# Design review: a nanobody against an EthD domain-containing protein

Target, an EthD domain-containing protein from Pseudomonadota: MYTVAFIMKRKPGMSLEEFLAYYKDRHGPRMVELIKDEGLISYDHFPVDVEITDGRYVAKDGPAYDAISVYTFETQEQAEKCWAFPDVITDSEAFIDFETMVTLPAARRKVFPLS

Starting nanobody (VHH): QLQLVESGGGLVQAGGSLRLSCTASGFTILMGWFRQGPGKEREFVASILYGGISTYYADSVKGRFTISRDNAKNTLYLQMNSLKSEDTAVYYCAARKKFTFILGKSEDEYDYWGKGTRVTVSS

A model of the two together, with the target as the first chain:
């Protein structure tokens, strides 16, 4: 099994509201359509959950990132093939700042609950 | 084998403009421009991902140069405005076909290279 996390900021000039809407309503469903048959086991979104108190997202000293996407595939090769799909690239470019995105390959370990 | 052919180089006066083109023989994901001035090492100029939205520039060319691509024609462009004598160089097109979550700012990120087109900026 191969798990990878992408830790993302919205593109410069995009509001957090626009980013979260695109992420939920466009990107998520589109990615499933494109990659579900390529060995995808699970795909989870973790959009930033923040209270905007002054009309800005997150206070100056708050979280530096806007969302985490976590993918699990049967193999690393399947995941890497998906990242080269033209439509995966173009949909991702529409809302993600690739200059600041962090890619983190990870090993999944279940600590709680113990089964 | 992917082939890259640059064109559009030439002689231009300082303050002038020039547009470079690079035609690829097939599909590419990351494309970029590099340049090598007289007696200098080859340096990054600009890069662009397949969707045409994610673009990156060397500080020395920001605001003056614009990278773009036409995927229907497999063609990369570099619009160079406000040219300076220090922009004089051989300009190289570069491409990568695989895996795309890199910025394309380093030579070792590219697998395919053109032969270059010469740009001379006169005072």
């Amino acid at each position: 099994m191969y798990t990878v996390a992408f830790i993302m900021k919205r593109k410069p000039g995009m509001s957090l509201e626009e980013f979260l809407a695109y992420y939920k309503d466009r990107h998520g469903p589109r990615m499933v359509e494109l990659i579900k048959d390529e060995g995808l086991i699970s795909y989870d979104h973790f959009p930033v959950d923040v209270e905007i108190t002054d009309g800005r997202y997150v206070a100056k000293d708050g979280p530096a990132y806007d969302a985490i996407s976590v993918y699990t595939f049967e193999t690393q090769e399947q995941a890497e093939k998906c990242w080269a799909f033209p439509d995966v690239i173009t949909d991702s470019e529409a809302f993600i700042d690739f200059e600041t995105m962090v890619t983190l390959p990870a090993a999944r370990r279940k600590v709680f609950p113990l089964s | 084998q992917l082939q890259l052919v640059e064109s559009g180089g030439g002689l231009v006066q300082a303050g002038g403009s020039l547009r470079l083109s690079c035609t690829a023989s097939g599909f590419t994901i990351l494309m970029g421009w590099f340049r090598q001035g007289p007696g200098k090492e080859r340096e990054f100029v600009a890069s662009i991902l397949y969707g045409g939205i994610s673009t990156y520039y060397a500080d020395s060319v920001k605001g003056r140069f614009t990278i773009s691509r036409d995927n229907a024609k497999n063609t990369l462009y570099l619009q160079m405005n406000s040219l300076k004598s220090e922009d004089t160089a051989v300009y190289y097109c570069a491409a990568r076909k695989k895996f795309t979550f890199i910025l394309g700012k380093s030579e070792d990120e590219y697998d395919y290279w053109g032969k270059g087109t010469r740009v001379t900026v006169s005072s």

The site spans helical target residues, including W83, A84, P86, I89, T90 and E93, and a loop carrying F98, E99 and M101. Binder F27 and I29, in CDR1, rest on the helical surface. CDR2 gathers around target E93, and CDR3 reaches from target W83 to the loop. Numbering is sequential along each chain and follows no antibody scheme. All structures and binding effects here are computed rather than measured.

Each design is compared with the reference, the best design so far, and changes carry forward only when their design becomes the reference.

## CDR2 and the flanking loops

F27R/Y50W is flagged for a predicted loss of affinity. In the reference, both binder rings lie against target P86, and Y50 also touches target T90. The variant cannot be placed reliably on the target. A charge beside the proline or a bulkier ring could disturb this patch, but the design does not separate the two.

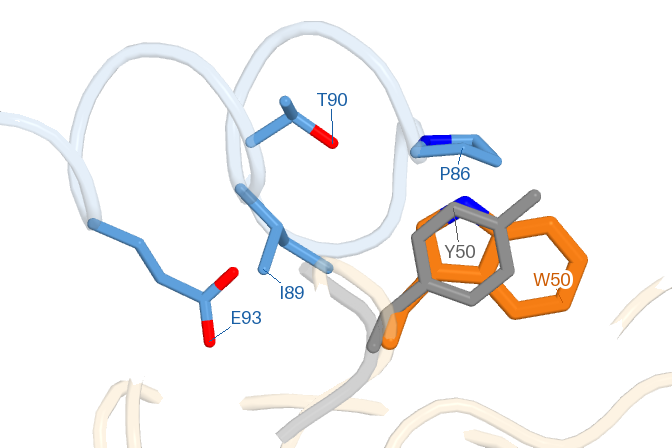
Y50W, with the old side chain in gray, the new one in orange and target P86, I89, T90 and E93 in blue. In every panel, a dashed line is a polar contact in that particular model; the text counts only contacts that most of the models share.

In this binder, S54T leaves predicted binding about the same. Threonine keeps the backbone hydrogen bond to target E93 and trades packing there for a side-chain hydrogen bond, while binder Y56 gains a bond to the backbone of target E99. These bring no clear benefit, so serine stays.

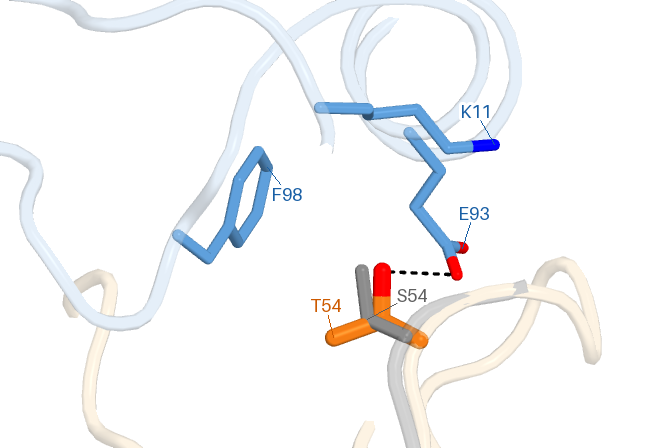
S54T beside target K11, E93 and F98.

In the model, G51Y/G52K renders the binder less sticky toward the target. The backbone of binder G51 hydrogen-bonds to target E93, which binder G52 only grazes, and the variant has no dependable pose. Glycine allows turns that other residues strain to make, so either replacement may distort the loop.

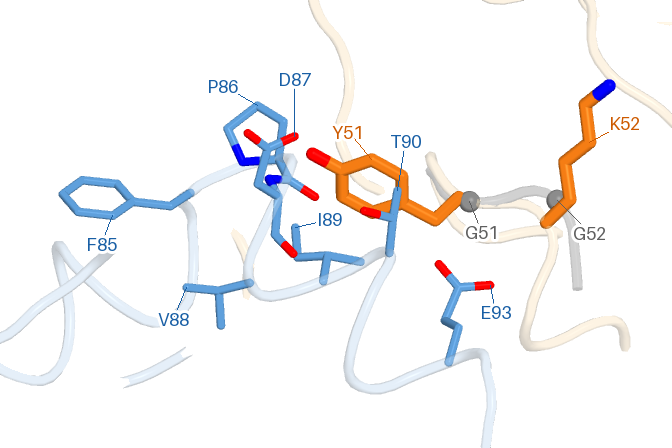
G51Y/G52K laid onto the reference pose, near target P86, I89, T90 and E93.

Computed against the reference, K97T is positive for binding, and this design becomes the reference. Neither lysine nor threonine holds a lasting contact with the target, so the contacts do not explain the gain. An effect on the shape of CDR3 is possible.

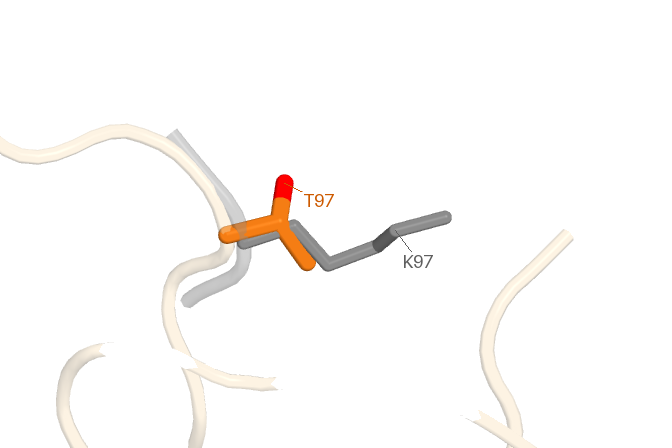
K97T, with no target residue close enough to be drawn.

Given G51N/Y56F, the variant is expected to fall far short of the reference in binding. In the reference, binder G51 bonds to target E93 and binder Y56 leans on target E99. The variant's placement is uncertain, and the cost could come from losing the glycine's flexibility, the tyrosine's hydroxyl or both.

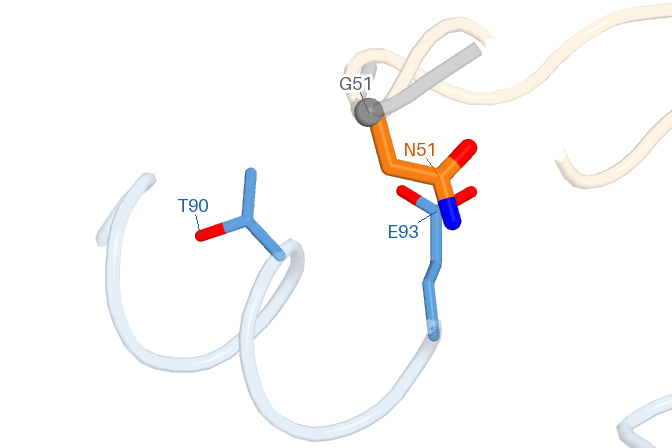
G51N laid onto the reference pose, beside target T90 and E93.

## Around target E93 and E99

Per the predictions, S54Y/K105Y appears to compromise binding severely. Binder S54 bonds to target E93 through backbone and side chain in the current reference, and binder K105 forms a salt bridge with target E99. No reliable complex emerges for the variant. Tyrosine may crowd position 54, and it cannot supply the positive charge at 105.

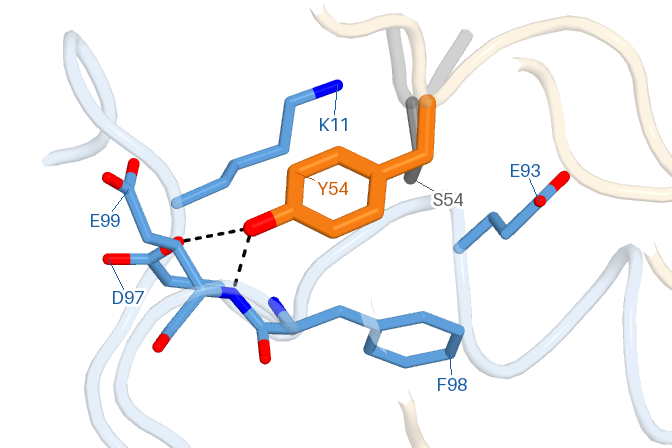
S54Y among target K11, E93, D97, F98 and E99.

K105R is flagged as making little difference to predicted affinity. Arginine keeps the salt bridge to target E99, which suggests that either positive side chain can serve this carboxylate. The reference retains lysine.

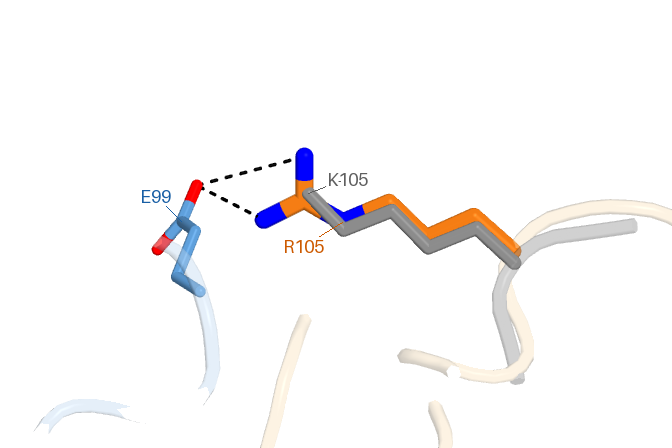
K105R facing target E99.

In this binder, L49Y/G51H sharply reduces predicted binding. Binder L49 sits against target E93 and F98, close to where binder G51 makes its backbone bond. The new contacts cannot be assigned with confidence. Both changes add bulk around that glutamate, so crowding is plausible, though neither is tested alone.

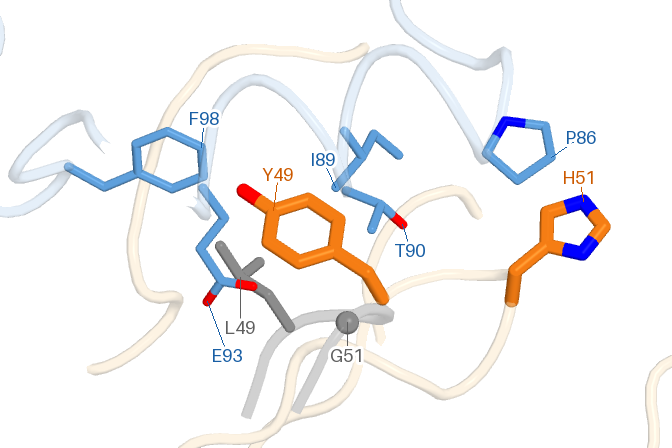
L49Y/G51H near target P86, I89, T90, E93 and F98.

As modelled, S54G renders the binder far less sticky toward the target. Glycine removes the side chain that packs against and hydrogen-bonds to target E93, and the variant finds no convincing pose. Because this is a single change, it shows that the serine matters, probably by holding the glutamate and steadying the loop.

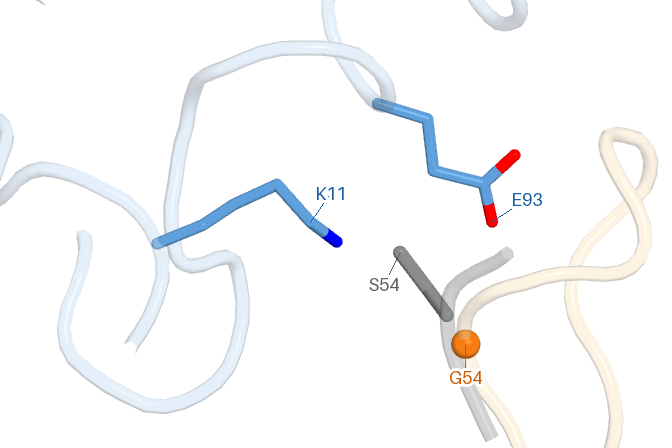
S54G beside target K11 and E93.

## The helical patch and the target's F98 loop

Computed against the reference, F27L/L103I is positive for binding, and both changes carry forward. Binder L27 still rests on target P86, and binder I103 still meets target F98 and E99. Nearby, binder G52 gains a backbone hydrogen bond to target E93. A better fit of nonpolar shapes is plausible, but neither change can take the credit alone.

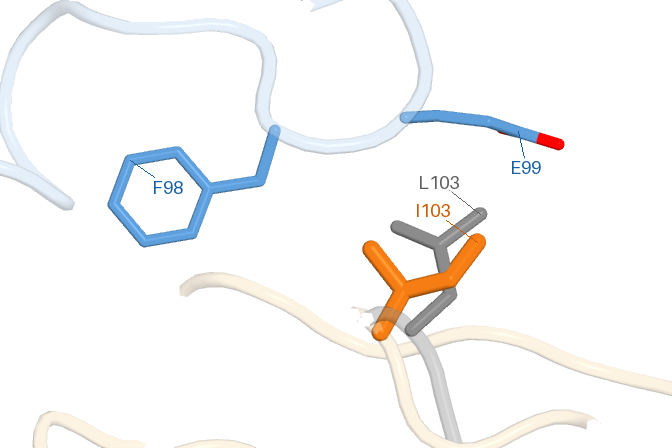
L103I against target F98 and E99.

Given I29M/T100Y, the variant is expected to surpass the reference in binding, and it takes over that role. Methionine keeps the contacts with target A84, P86 and I89. Where binder T100 has no stable partner, Y100 is long enough to pack against target E80 and hydrogen-bond to it. Binder Y50 also gains target I89, while binder F99 loses its packing on target W83. The wider footprint may explain the gain, although methionine could contribute too.

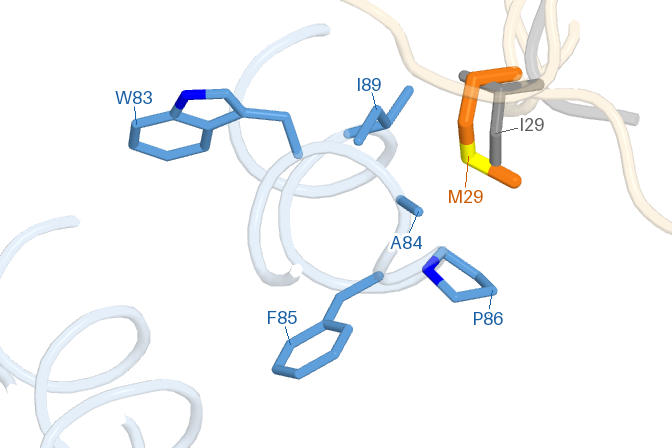
I29M near target W83, A84, F85, P86 and I89.

Per the predictions, I53E/F101G appears to boost binding, and both changes join the reference. Binder E53 keeps the backbone bond to target E93 despite their like charges. Binder F101 lies against target F6, W83 and M101, whereas glycine only brushes target F98, M101 and T103. Meanwhile the backbone of binder Y100 gains a hydrogen bond to T103, on a target strand. Removing the ring may let CDR3 settle toward that strand, though the glutamate's share is unknown.

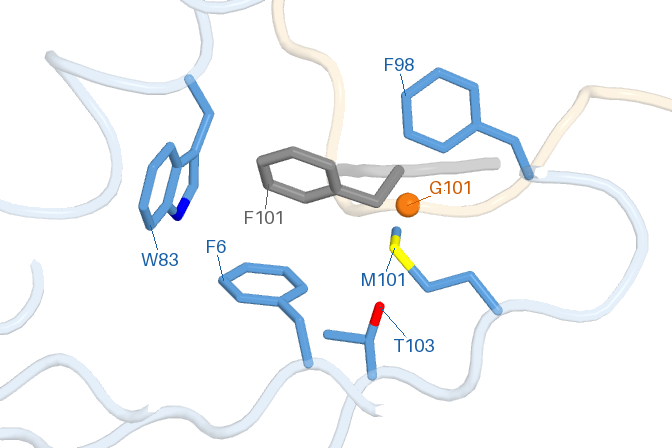
F101G among target F6, W83, F98, M101 and T103.

## Target E93 and its helical neighbours

S54T, made on this newer reference, is flagged for a predicted loss of affinity. Threonine keeps the side-chain bond and packing with target E93, but the backbone bonds from binder positions 53 and 54 disappear, as does the contact of binder Y50 with target I89. The same change is neutral in the starting binder, so the loop may now have less room for the extra methyl group.

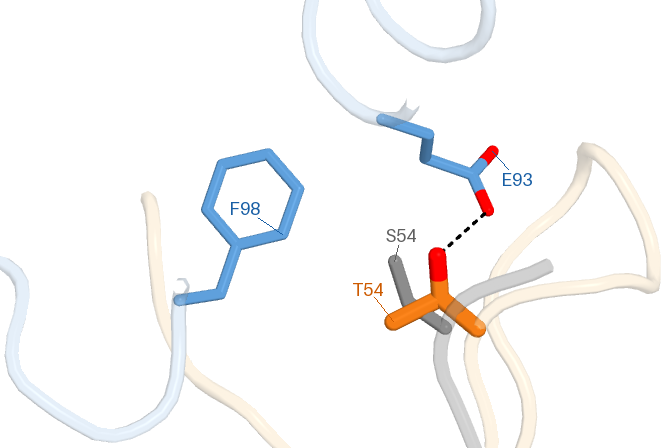
S54T beside target E93 and F98.

In this binder, M29I/D108S does not appreciably alter predicted binding, and the reference stands. Isoleucine keeps target A84 and I89 but gives up P86, and binder Y50 loses target I89. Binder position 108 has no steady contact in either form. Unless the changes offset each other, methionine is not essential at 29.

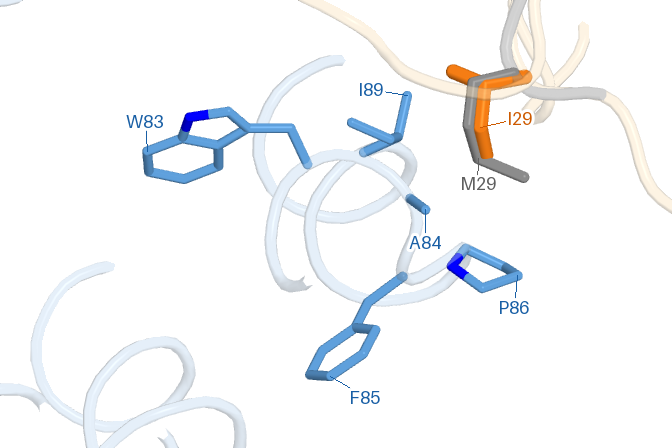
M29I near target W83, A84, F85, P86 and I89.

## Packing from target E80 to E99

In the model, I103H renders the binder far less sticky toward the target. Histidine hydrogen-bonds to the backbone of target F98 and E99 and still touches E99, but it loses isoleucine's packing on F98. Binder Y100 also loses its bond to target T103. Binder Y56 gains contacts with target F98 and E99, and binder F99 with target M101, yet these do not compensate. Nonpolar cover at this position seems worth more than added polar bonds.

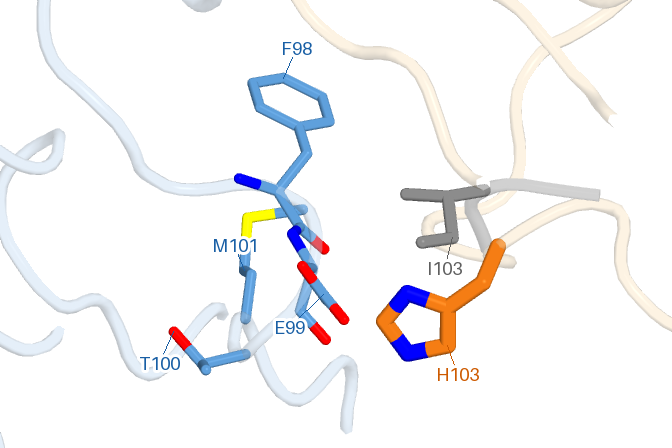
I103H beside target F98, E99, T100 and M101.

Computed against the reference, M29W/G101S is strongly negative for binding. Binder M29 fits against target A84, P86 and I89, while binder G101 skims the target's loop and strand. The variant has no trustworthy placement. Tryptophan may be too large for the helical patch, or serine may block a backbone shape that glycine allows.

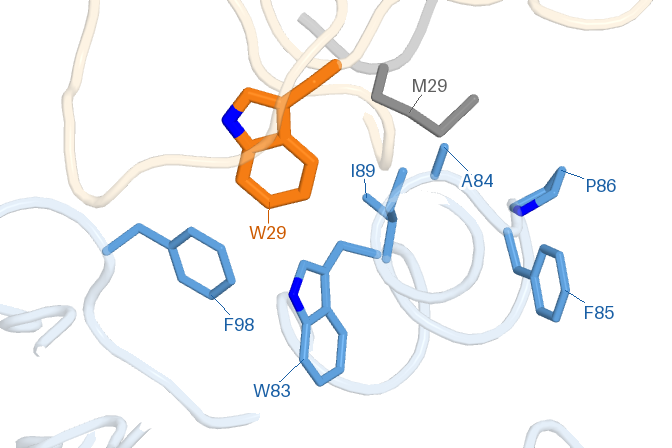
M29W near target W83, A84, P86, I89 and F98.

Given L49D/I103L, the variant is expected to bind far more weakly than the reference. Both original side chains touch target F98, and the variant's pose is unresolved. Leucine at 103 is tolerated in earlier designs, so suspicion falls on aspartate, which would put a negative charge beside target E93 and remove nonpolar contact.

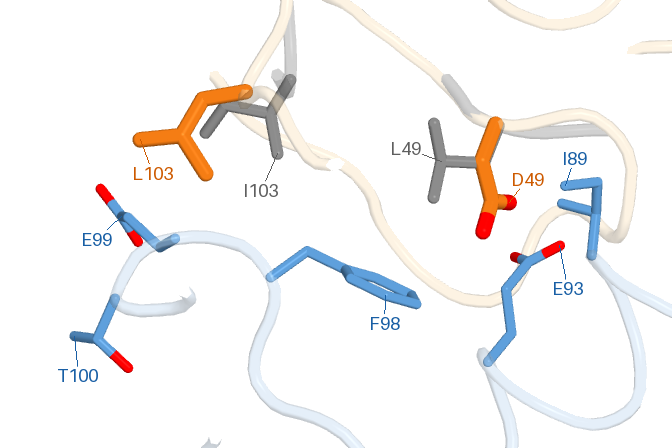
L49D/I103L laid onto the reference pose, near target I89, E93, F98 and E99.

Per the predictions, L49N/K98Y appears to weaken binding greatly. In the reference, binder L49 contacts target E93 and F98, and binder K98 lies against target E80. The variant cannot be positioned with confidence. Asparagine may be too polar for the leucine's place, and losing lysine beside a glutamate may also cost.

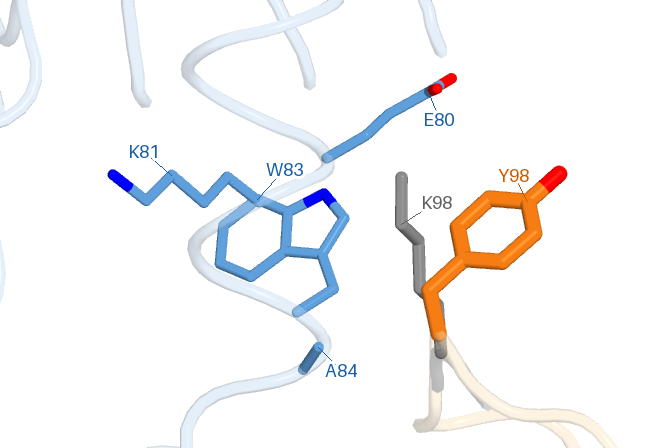
K98Y laid onto the reference pose, near target E80, K81, W83 and A84.

## The whole interface

The best design carries F27L/I29M/I53E/K97T/T100Y/F101G/L103I. It is predicted to bind far better than the start, and its interface is modelled with confidence.

Final sequence: QLQLVESGGGLVQAGGSLRLSCTASGLTMLMGWFRQGPGKEREFVASILYGGESTYYADSVKGRFTISRDNAKNTLYLQMNSLKSEDTAVYYCAARTKFYGIIGKSEDEYDYWGKGTRVTVSS

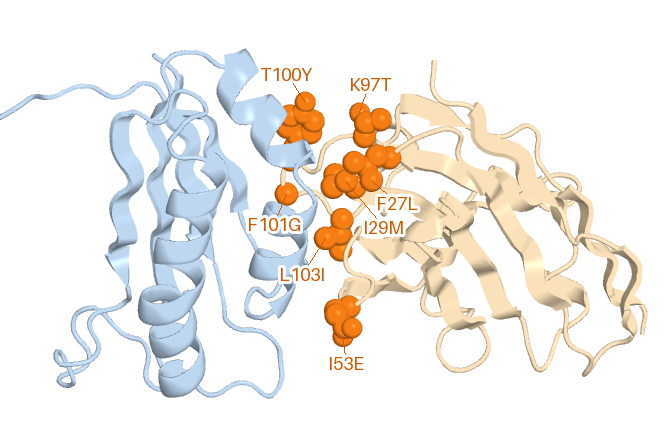
The final complex, with the target in pale blue, the binder in pale orange and side chains that differ from the start as orange spheres.

The predictions favor a compact CDR2 that holds target E93 through the backbone of binder G51, E53 and S54 and through the serine's hydroxyl. Serine is the best supported choice at 54, where glycine is costly and threonine depends on the background. Every design replacing binder L49 or G51 fares worse, though always with a second change present.

They also favor moderately sized nonpolar side chains: binder L27 and methionine or isoleucine at 29 on the helical patch alongside Y50, and binder L49 and I103 over target F98. Lysine or arginine at 105 suits target E99. In the favored CDR3, binder F99 pairs its backbone with that of target W83 and packs on target I89 and F98. Binder Y100, with glycine next to it, reaches target E80, W83 and T103.

The computed results argue against added bulk around target E93 and polar replacements at binder 49 or 103, and they suggest caution with tryptophan on the helical patch.